Engineer: The target is a phage protein from Desulfobacteraceae, and the site is a face of strands with its neighboring loops.

The target sequence is: MTTSLQLIEQIRTALANDTAVTAWCVEHFGKPHTVFIDVDERHPPDPSTDYPAIVVTGLSQVRGDSHRDLAWELEIGVGVVNEEIVESGNTKTMTGFCQAETLRELAENAIYRAGIGSVTTRAESGSASFFPLFISGSVIPITQLKSTRRAMPV

The starting nanobody is: QVQLVESGGGSVQAGGSLRLSCAASGKTFSTIMYGWFRQAPGKEREGVAALFVDSGETYYADSVKGRFTVSLDNAKNTVYLQMNSLKPEDTALYYCAALVINSGGRAWPRFIAYWGQGTQVTVSA

Co-folded model of the target and the binder:
Amino acid sequence: MTTSLQLIEQIRTALANDTAVTAWCVEHFGKPHTVFIDVDERHPPDPSTDYPAIVVTGLSQVRGDSHRDLAWELEIGVGVVNEEIVESGNTKTMTGFCQAETLRELAENAIYRAGIGSVTTRAESGSASFFPLFISGSVIPITQLKSTRRAMPV
Amino acid sequence: QVQLVESGGGSVQAGGSLRLSCAASGKTFSTIMYGWFRQAPGKEREGVAALFVDSGETYYADSVKGRFTVSLDNAKNTVYLQMNSLKPEDTALYYCAALVINSGGRAWPRFIAYWGQGTQVTVSA
Repeated sequence: MTTSLQLIEQIRTALANDTAVTAWCVEHFGKPHTVFIDVDERHPPDPSTDYPAIVVTGLSQVRGDSHRDLAWELEIGVGVVNEEIVESGNTKTMTGFCQAETLRELAENAIYRAGIGSVTTRAESGSASFFPLFISGSVIPITQLKSTRRAMPV
Repeated sequence: QVQLVESGGGSVQAGGSLRLSCAASGKTFSTIMYGWFRQAPGKEREGVAALFVDSGETYYADSVKGRFTVSLDNAKNTVYLQMNSLKPEDTALYYCAALVINSGGRAWPRFIAYWGQGTQVTVSA
């Protein structure tokens, strides 16, 4: 039986070790991402060392399962710092917004590639920006069927 | 909870300088970043400058790079915006903002932004 702590460790490992996330971050930021299991309010992520960042902000058990299905909601966030604005025609693009959205998708896919939970359930997402910090996040439903089948990577 | 009070706005001729102050009070230890934003009449609010509290790193919009400097006096919990070589295009209502970690939020972003009332800067040709 998977405890919440065992599941958190699986999630941390999946996010920290995913080669697609690392490769993209090195290409776009010159360094790998940093994974946080929540954040320390007194020592928040530091732009010089910790961004791009992926943060596990919550894992909660979801109501409605009384008989052996394990249902969870995983909350993750990602953040990048980028002050670049690219103008092309009548379009102004905050590069950091696009990067945060890409990093969120990469983080979701790292979870899916690790075989954690169902890939058929739609994640909820949202974003925020506070120049030059760009944040995106997901609430990922995780359903682990007991015993007989594992989710397959796509 | 963080309260922010701006001061130092006013009128100046093009090429002049102003220094804005933003006094922060309340639960400031959770603040990760202070920012200066501005809004000119008929335009969207835009970010101008930001300072990350822990590292001291600063960031600027391209339109103000080399002219504006943001700084923090931790002892006074006061954020400054030094504005040099002012142009008429810099005329706007300037806001101080603090980005604080929200311990009770669902899903990222887990932040709350607190805003000051704004201080007017007017730059005449």

What holds them together?

Analyst: Every structure and effect here comes from computational prediction, not measurement. Numbering sequentially along each chain, several nanobody residues surround target Phe130, CDR2 covers target Pro47, Val81 and Pro132, and CDR3 reaches across the strands. Each candidate is compared with the parent sequence, the best nanobody so far.

Engineer: Nanobody Leu99 rests on target Phe130, and Ser103 grazes target Glu41. Is binding lost with p.Leu99Phe/p.Ser103Gly?

Analyst: Yes, predicted binding declines sharply, and no reliable pose emerges. The ring may crowd target Phe130, or glycine may loosen CDR3.

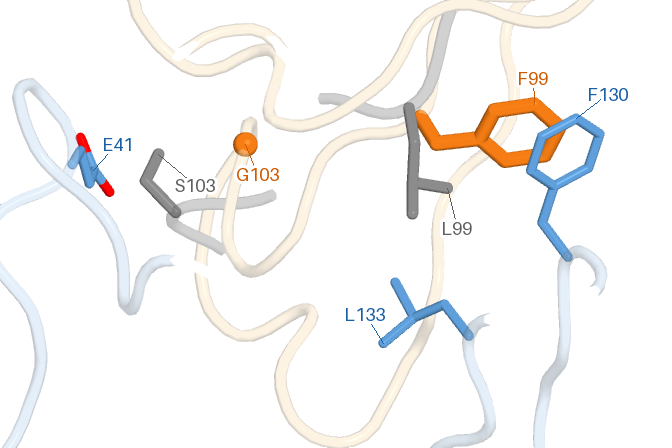
p.Leu99Phe/p.Ser103Gly near target Glu41 and Phe130, with old side chains gray, new ones orange and target residues blue. The close-ups each come from a single predicted structure, whose polar contacts are dashed; the discussion ignores those that don't recur across predictions.

Engineer: p.Tyr59Pro/p.Leu99Met changes that leucine and the tyrosine covering target Val81, Glu83 and Pro132. Does binding go down?

Analyst: Yes, it is predicted to fall steeply, with no dependable pose. Proline removes a broad ring and could distort its strand, though methionine may contribute.

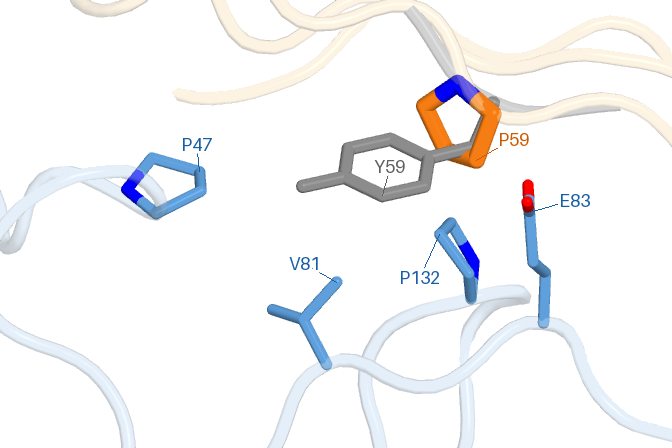
p.Tyr59Pro overlaid on the parent's pose, near target Val81, Glu83 and Pro132.

Engineer: Nanobody Phe111 lies against target Leu133 and Ile135. Where does p.Leu99Met/p.Phe111Val land relative to the parent sequence?

Analyst: Far below it in the predictions, with its placement uncertain. Valine may be too short to cover that hydrophobic patch, but its effect can't be separated from methionine's.

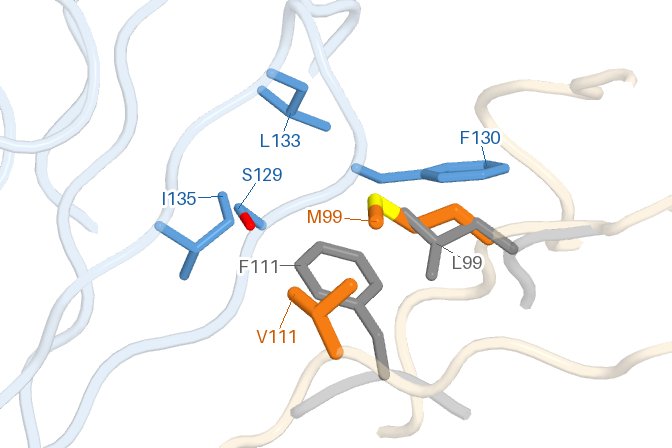
p.Leu99Met/p.Phe111Val near target Phe130, Leu133 and Ile135.

Engineer: Nanobody Asp54 brushes target His43 and Pro44, while Ile112 has no lasting contact. Would switching to p.Asp54Asn/p.Ile112Ser improve our design?

Analyst: Yes, a predicted improvement, and it becomes the parent sequence. Asn54 skims target Arg42 and Pro44. Ser30 gains target Glu41 and Ala50 gains target Phe131, although Ser55 loses its hydrogen bond to target Asp46. Removing a negative charge near this acidic loop may help, but neither mutation is isolated.

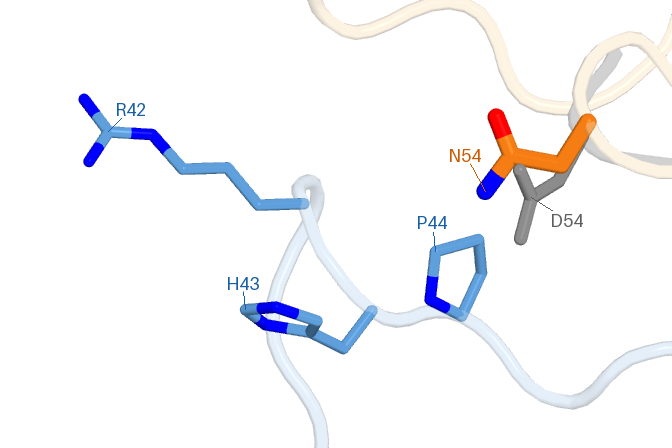
p.Asp54Asn near target Arg42, His43 and Pro44.

Engineer: Tyr59 still covers target Val81, Glu83 and Pro132, and Phe111 meets target Ile135. Is binding lost with p.Tyr59Gln/p.Phe111Val?

Analyst: Yes, modelled binding declines greatly, leaving no trustworthy pose. Losing both rings probably strips away hydrophobic packing.

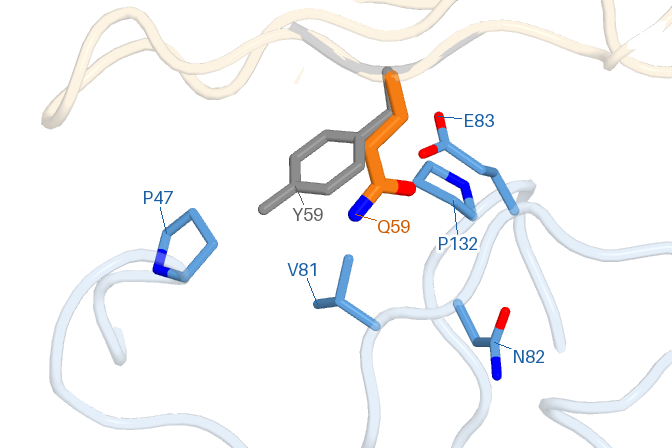
p.Tyr59Gln overlaid on the parent's pose, near target Val81, Glu83 and Pro132.

Engineer: Phe52 sits on target Pro47, and Leu99 on target Phe130. After p.Phe52His/p.Leu99Ile, does binding go down?

Analyst: Yes, far down in the prediction, with no settled arrangement. Histidine is more polar and isoleucine branches nearer the backbone, so either could spoil a close nonpolar fit.

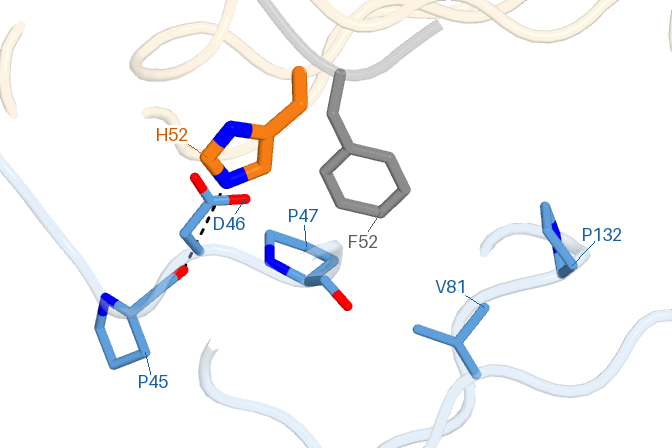
p.Phe52His near target Pro47, Val81 and Pro132.

Engineer: Ala50 touches target Phe131. Glu57 touches target Pro47 and Ser48, close to the target's similarly charged Asp46. Where does p.Ala50Lys/p.Glu57Val land?

Analyst: Far below the parent sequence in predicted binding, without a credible pose. Lysine may not fit alanine's small hydrophobic space, outweighing any relief of charge repulsion.

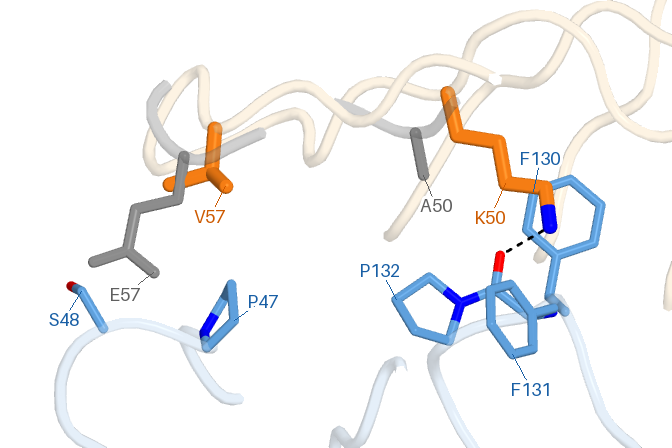
p.Ala50Lys/p.Glu57Val near target Pro47, Ser48 and Phe131.

Engineer: Ser55 grazes target Asp46 and Pro47, and Tyr59 lies over the patch around target Val81. Would p.Ser55Arg/p.Tyr59Trp be an improvement?

Analyst: No, a large predicted setback, with no reliable contacts to inspect. Both replacements are bulkier, so crowding is plausible even though position 59 stays aromatic.

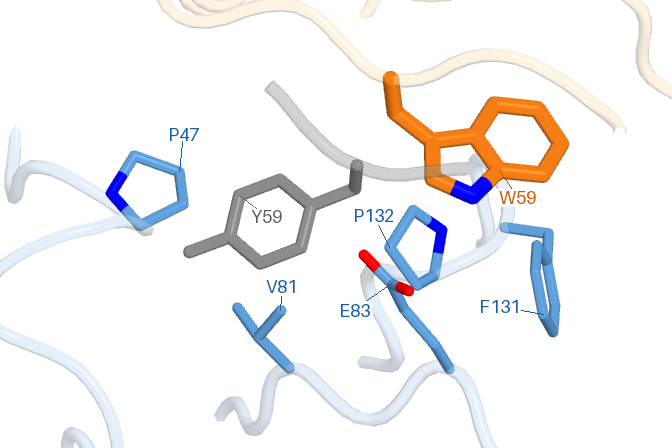
p.Tyr59Trp near target Val81, Glu83 and Pro132.

Engineer: Asn54 skims target Arg42 and Pro44, and Glu57 meets target Pro47 and Ser48. Is binding lost with p.Asn54Tyr/p.Glu57Lys?

Analyst: Yes, computed binding drops sharply. Tyr54 hydrogen-bonds to the backbone of target Arg42 and rests on target Pro44, but Lys57 hardly reaches target Ser48. Nanobody Ser30, Ala50 and Tyr60 also lose contacts, suggesting that the local gain comes with a poorer overall fit.

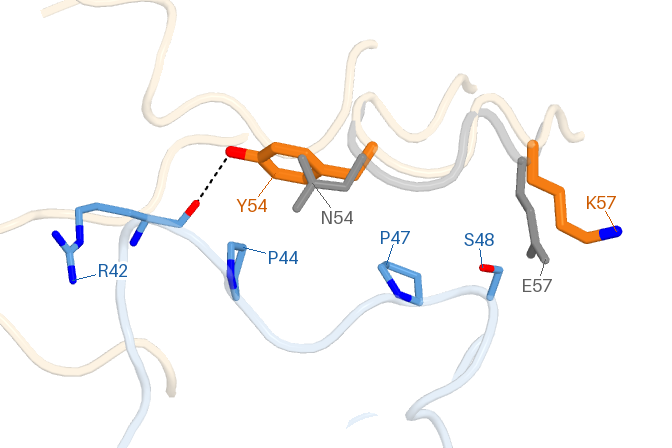
p.Asn54Tyr/p.Glu57Lys near target Arg42, Pro44, Pro47 and Ser48.

Engineer: In CDR1, Ile32 touches target Pro44 and Met33 touches target Phe130. Does binding go down after p.Ile32Tyr/p.Met33Ile?

Analyst: No, predicted binding rises greatly instead, and this candidate becomes the parent sequence. Tyr32 lies against target Pro44 and Pro45, hydrogen-bonding to the latter's backbone and to target Tyr51. Ile33 contacts target Phe130 and Leu133, and Glu57 gains a hydrogen bond to target Ser48. Tyrosine plausibly suits this loop by offering a ring to the prolines and a hydroxyl to polar partners, though isoleucine may share the credit.

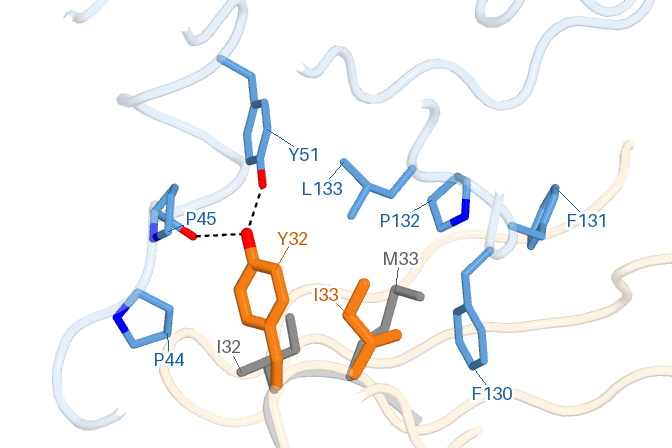
p.Ile32Tyr/p.Met33Ile near target Pro44, Pro45, Tyr51, Phe130 and Leu133.

Engineer: Phe52 now spans target Pro47 and Pro132, and Glu57 has that bond to target Ser48. Where does p.Phe52Leu/p.Glu57Ser land?

Analyst: Far below the parent sequence, as modelled. Leu52 touches target Pro47 and Ser48 but misses Pro132, while Ser57 only brushes target Ser48. The shorter side chains seem to lack the reach.

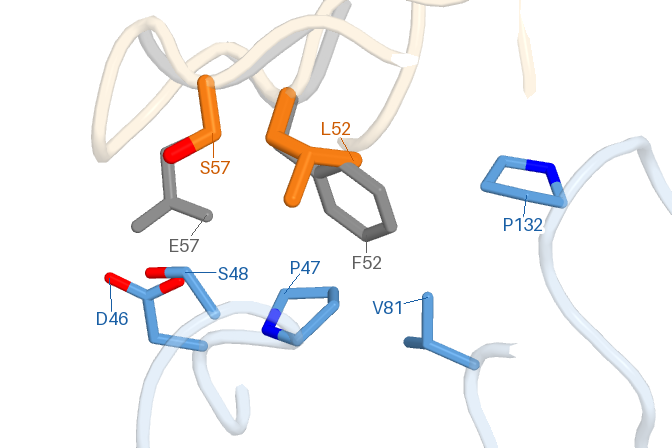
p.Phe52Leu/p.Glu57Ser near target Pro47, Ser48 and Pro132.

Engineer: Phe52 and Ser55 both contact target Pro47. Would adopting p.Phe52Ala/p.Ser55Phe improve the design?

Analyst: No, it is a major predicted setback, with no convincing pose. A ring at position 55 probably cannot fill the gap left at 52.

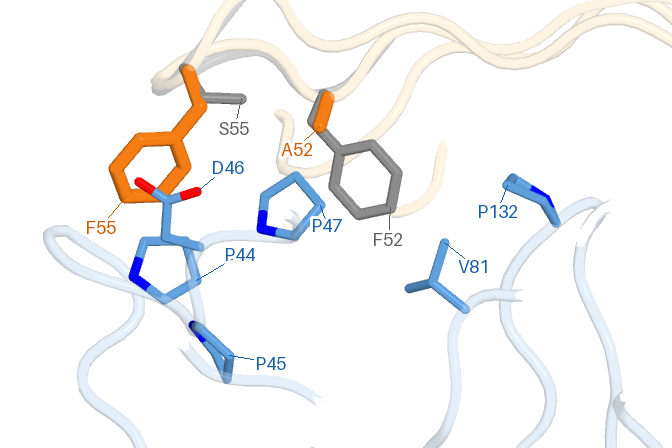
p.Phe52Ala/p.Ser55Phe overlaid on the parent's pose, near target Pro47, Val81 and Pro132.

Engineer: Tyr32 hydrogen-bonds to target Pro45 and Tyr51, and Leu99 rests on target Phe130. Is binding lost with p.Tyr32Met/p.Leu99Ser?

Analyst: Yes, expected binding declines steeply. Met32 touches target Pro44 and Leu133 without those hydrogen bonds. Ser99 still meets target Phe130 but offers less nonpolar surface. Either change could be responsible.

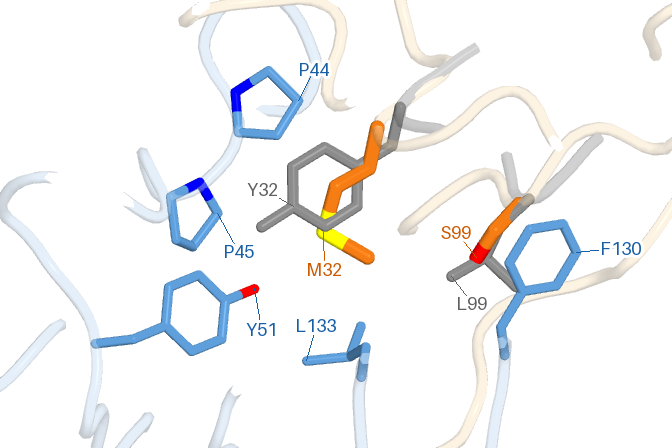
p.Tyr32Met/p.Leu99Ser near target Pro45, Tyr51 and Phe130.

Engineer: Phe52 and Tyr59 share target Pro47 and Pro132, with Tyr59 also on target Val81 and Glu83. Does binding go down after p.Phe52Val/p.Tyr59Arg?

Analyst: Yes, it is predicted to drop heavily, and the pose is unresolved. Arginine could in principle pair with target Glu83, but that seems a poor trade for both rings.

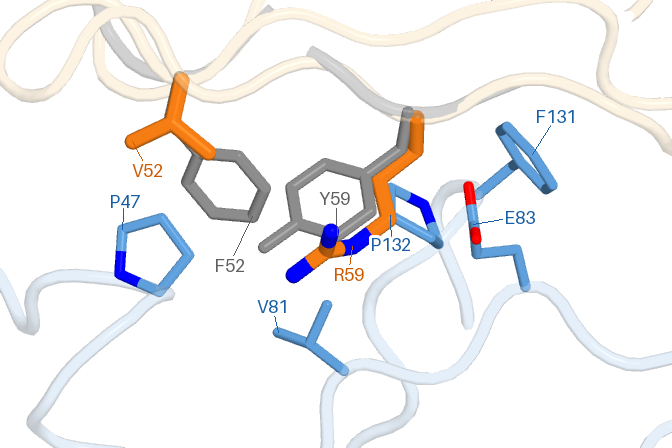
p.Phe52Val/p.Tyr59Arg overlaid on the parent's pose, near target Pro47, Glu83 and Pro132.

Engineer: In CDR3, Asn102 has no consistent contact and Pro109 sits on target Ile135. Where does p.Asn102Ser/p.Pro109Lys land?

Analyst: Above the parent sequence in predicted binding, so it takes over that role. Ser102 grazes target Glu41, and Lys109 holds no stable contact. Elsewhere, Ala50 gains target Pro132, Phe52 gains target Val81 and Arg106 gains target Glu75, while some other packing is lost. Replacing proline may let the loop resettle, but the mutated residues' contacts don't explain the gain.

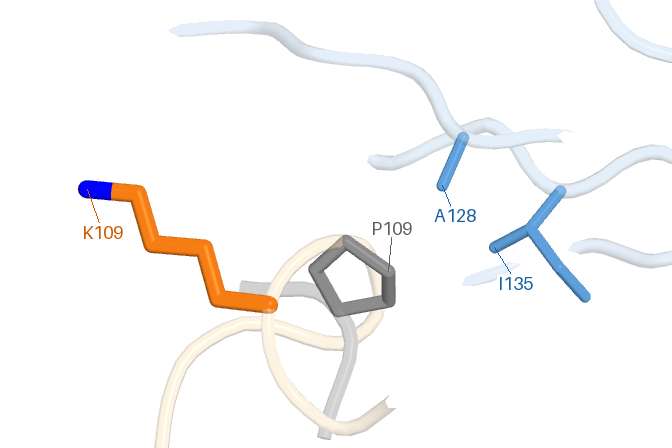
p.Pro109Lys near target Ala128 and Ile135.

Engineer: Ala50 now touches target Phe131 and Pro132, and Phe52 covers target Pro47, Val81 and Pro132. Would p.Ala50Val/p.Phe52Ser improve on that?

Analyst: No, a large setback is predicted. Val50 keeps only target Pro132, and Ser52 scarcely reaches target Asp46 and Pro47. Slightly more bulk at 50 apparently cannot replace the ring.

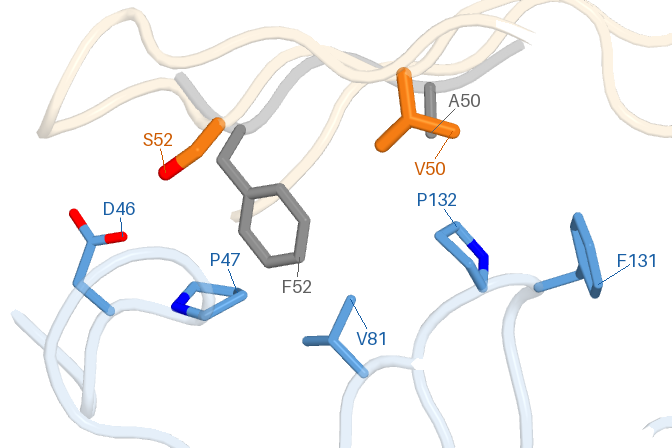
p.Ala50Val/p.Phe52Ser near target Pro47, Phe131 and Pro132.

Engineer: p.Phe52Leu/p.Ala113Leu replaces that same ring and an alanine touching target Phe130. Is binding lost?

Analyst: Yes, predicted binding falls markedly. Leu52 only skims target Pro47, Leu113 has no persistent contact, and nanobody Phe37 and Ala50 lose target Phe131. Hydrophobicity without the matching shape appears insufficient.

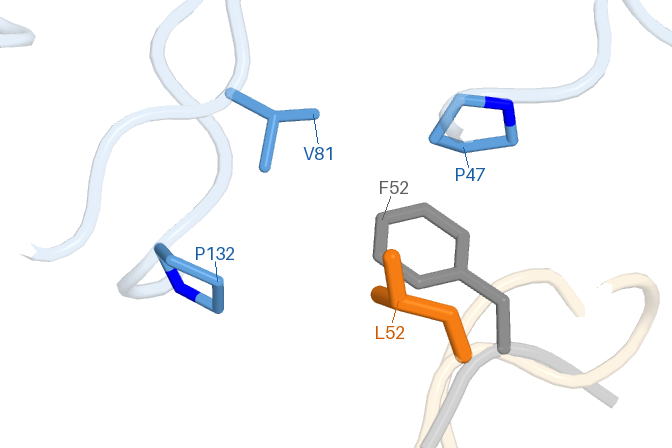
p.Phe52Leu near target Pro47, Val81 and Pro132.

Engineer: Glu57 touches target Pro47 and hydrogen-bonds to target Ser48, while Ala107 brushes target Thr57, Ile76, Gly77 and Ile135. After p.Glu57Lys/p.Ala107Tyr, does binding go down?

Analyst: No, predicted binding stays about level, and the parent sequence is kept. Lys57 retains target Pro47 but loses the hydrogen bonds, while Tyr107 lies across target Val55, Thr57, Gly77 and Ile135. Added packing on the strands may offset the loss at the loop.

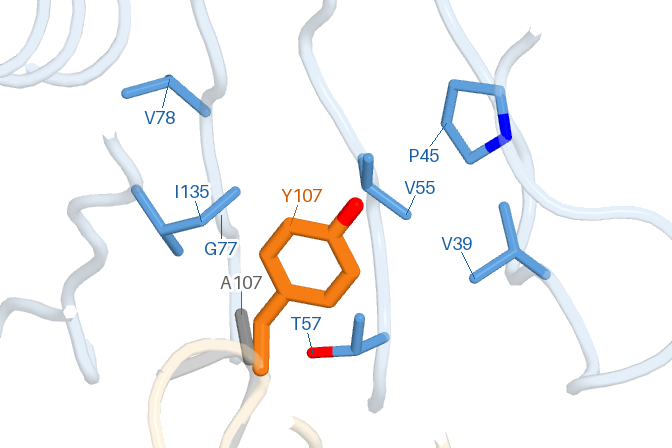
p.Ala107Tyr near target Val55, Thr57, Gly77 and Ile135.

Engineer: Which design is best overall?

Analyst: The candidate carrying p.Ile32Tyr/p.Met33Ile/p.Asp54Asn/p.Asn102Ser/p.Pro109Lys/p.Ile112Ser. It is predicted to bind far better than the start, with a confidently modelled interface.

Its sequence is: QVQLVESGGGSVQAGGSLRLSCAASGKTFSTYIYGWFRQAPGKEREGVAALFVNSGETYYADSVKGRFTVSLDNAKNTVYLQMNSLKPEDTALYYCAALVISSGGRAWKRFSAYWGQGTQVTVSA

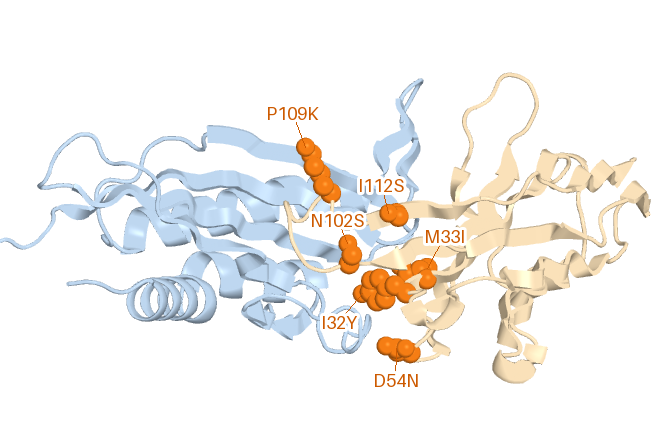
The final complex, with the target pale blue, the nanobody pale orange and side chains that differ from the start as orange spheres.

Engineer: What does this target want from a binder?

Analyst: The predictions favor a close hydrophobic fit around target Phe130 through Leu133, supplied by nanobody Ile33, Phe37, Leu99 and Phe111, with small alanines at 50, 97 and 113. They favor the rings of Phe52 and Tyr59 over target Pro47, Val81 and Pro132, and a tyrosine at 32 that both packs and hydrogen-bonds.

Polar contacts complete the modelled interface. Glu57 hydrogen-bonds to target Ser48, and salt bridges join Lys65 to target Glu83, Arg106 to target Glu75 and Glu124, and Arg110 to target Asp38, while Trp108 covers the strands.

The predictions argue against replacing Phe52, Tyr59 or Leu99, even with similar residues, or enlarging Ala50. Every candidate doing so fares far worse, although the mutations come in pairs, so each position's share remains an inference.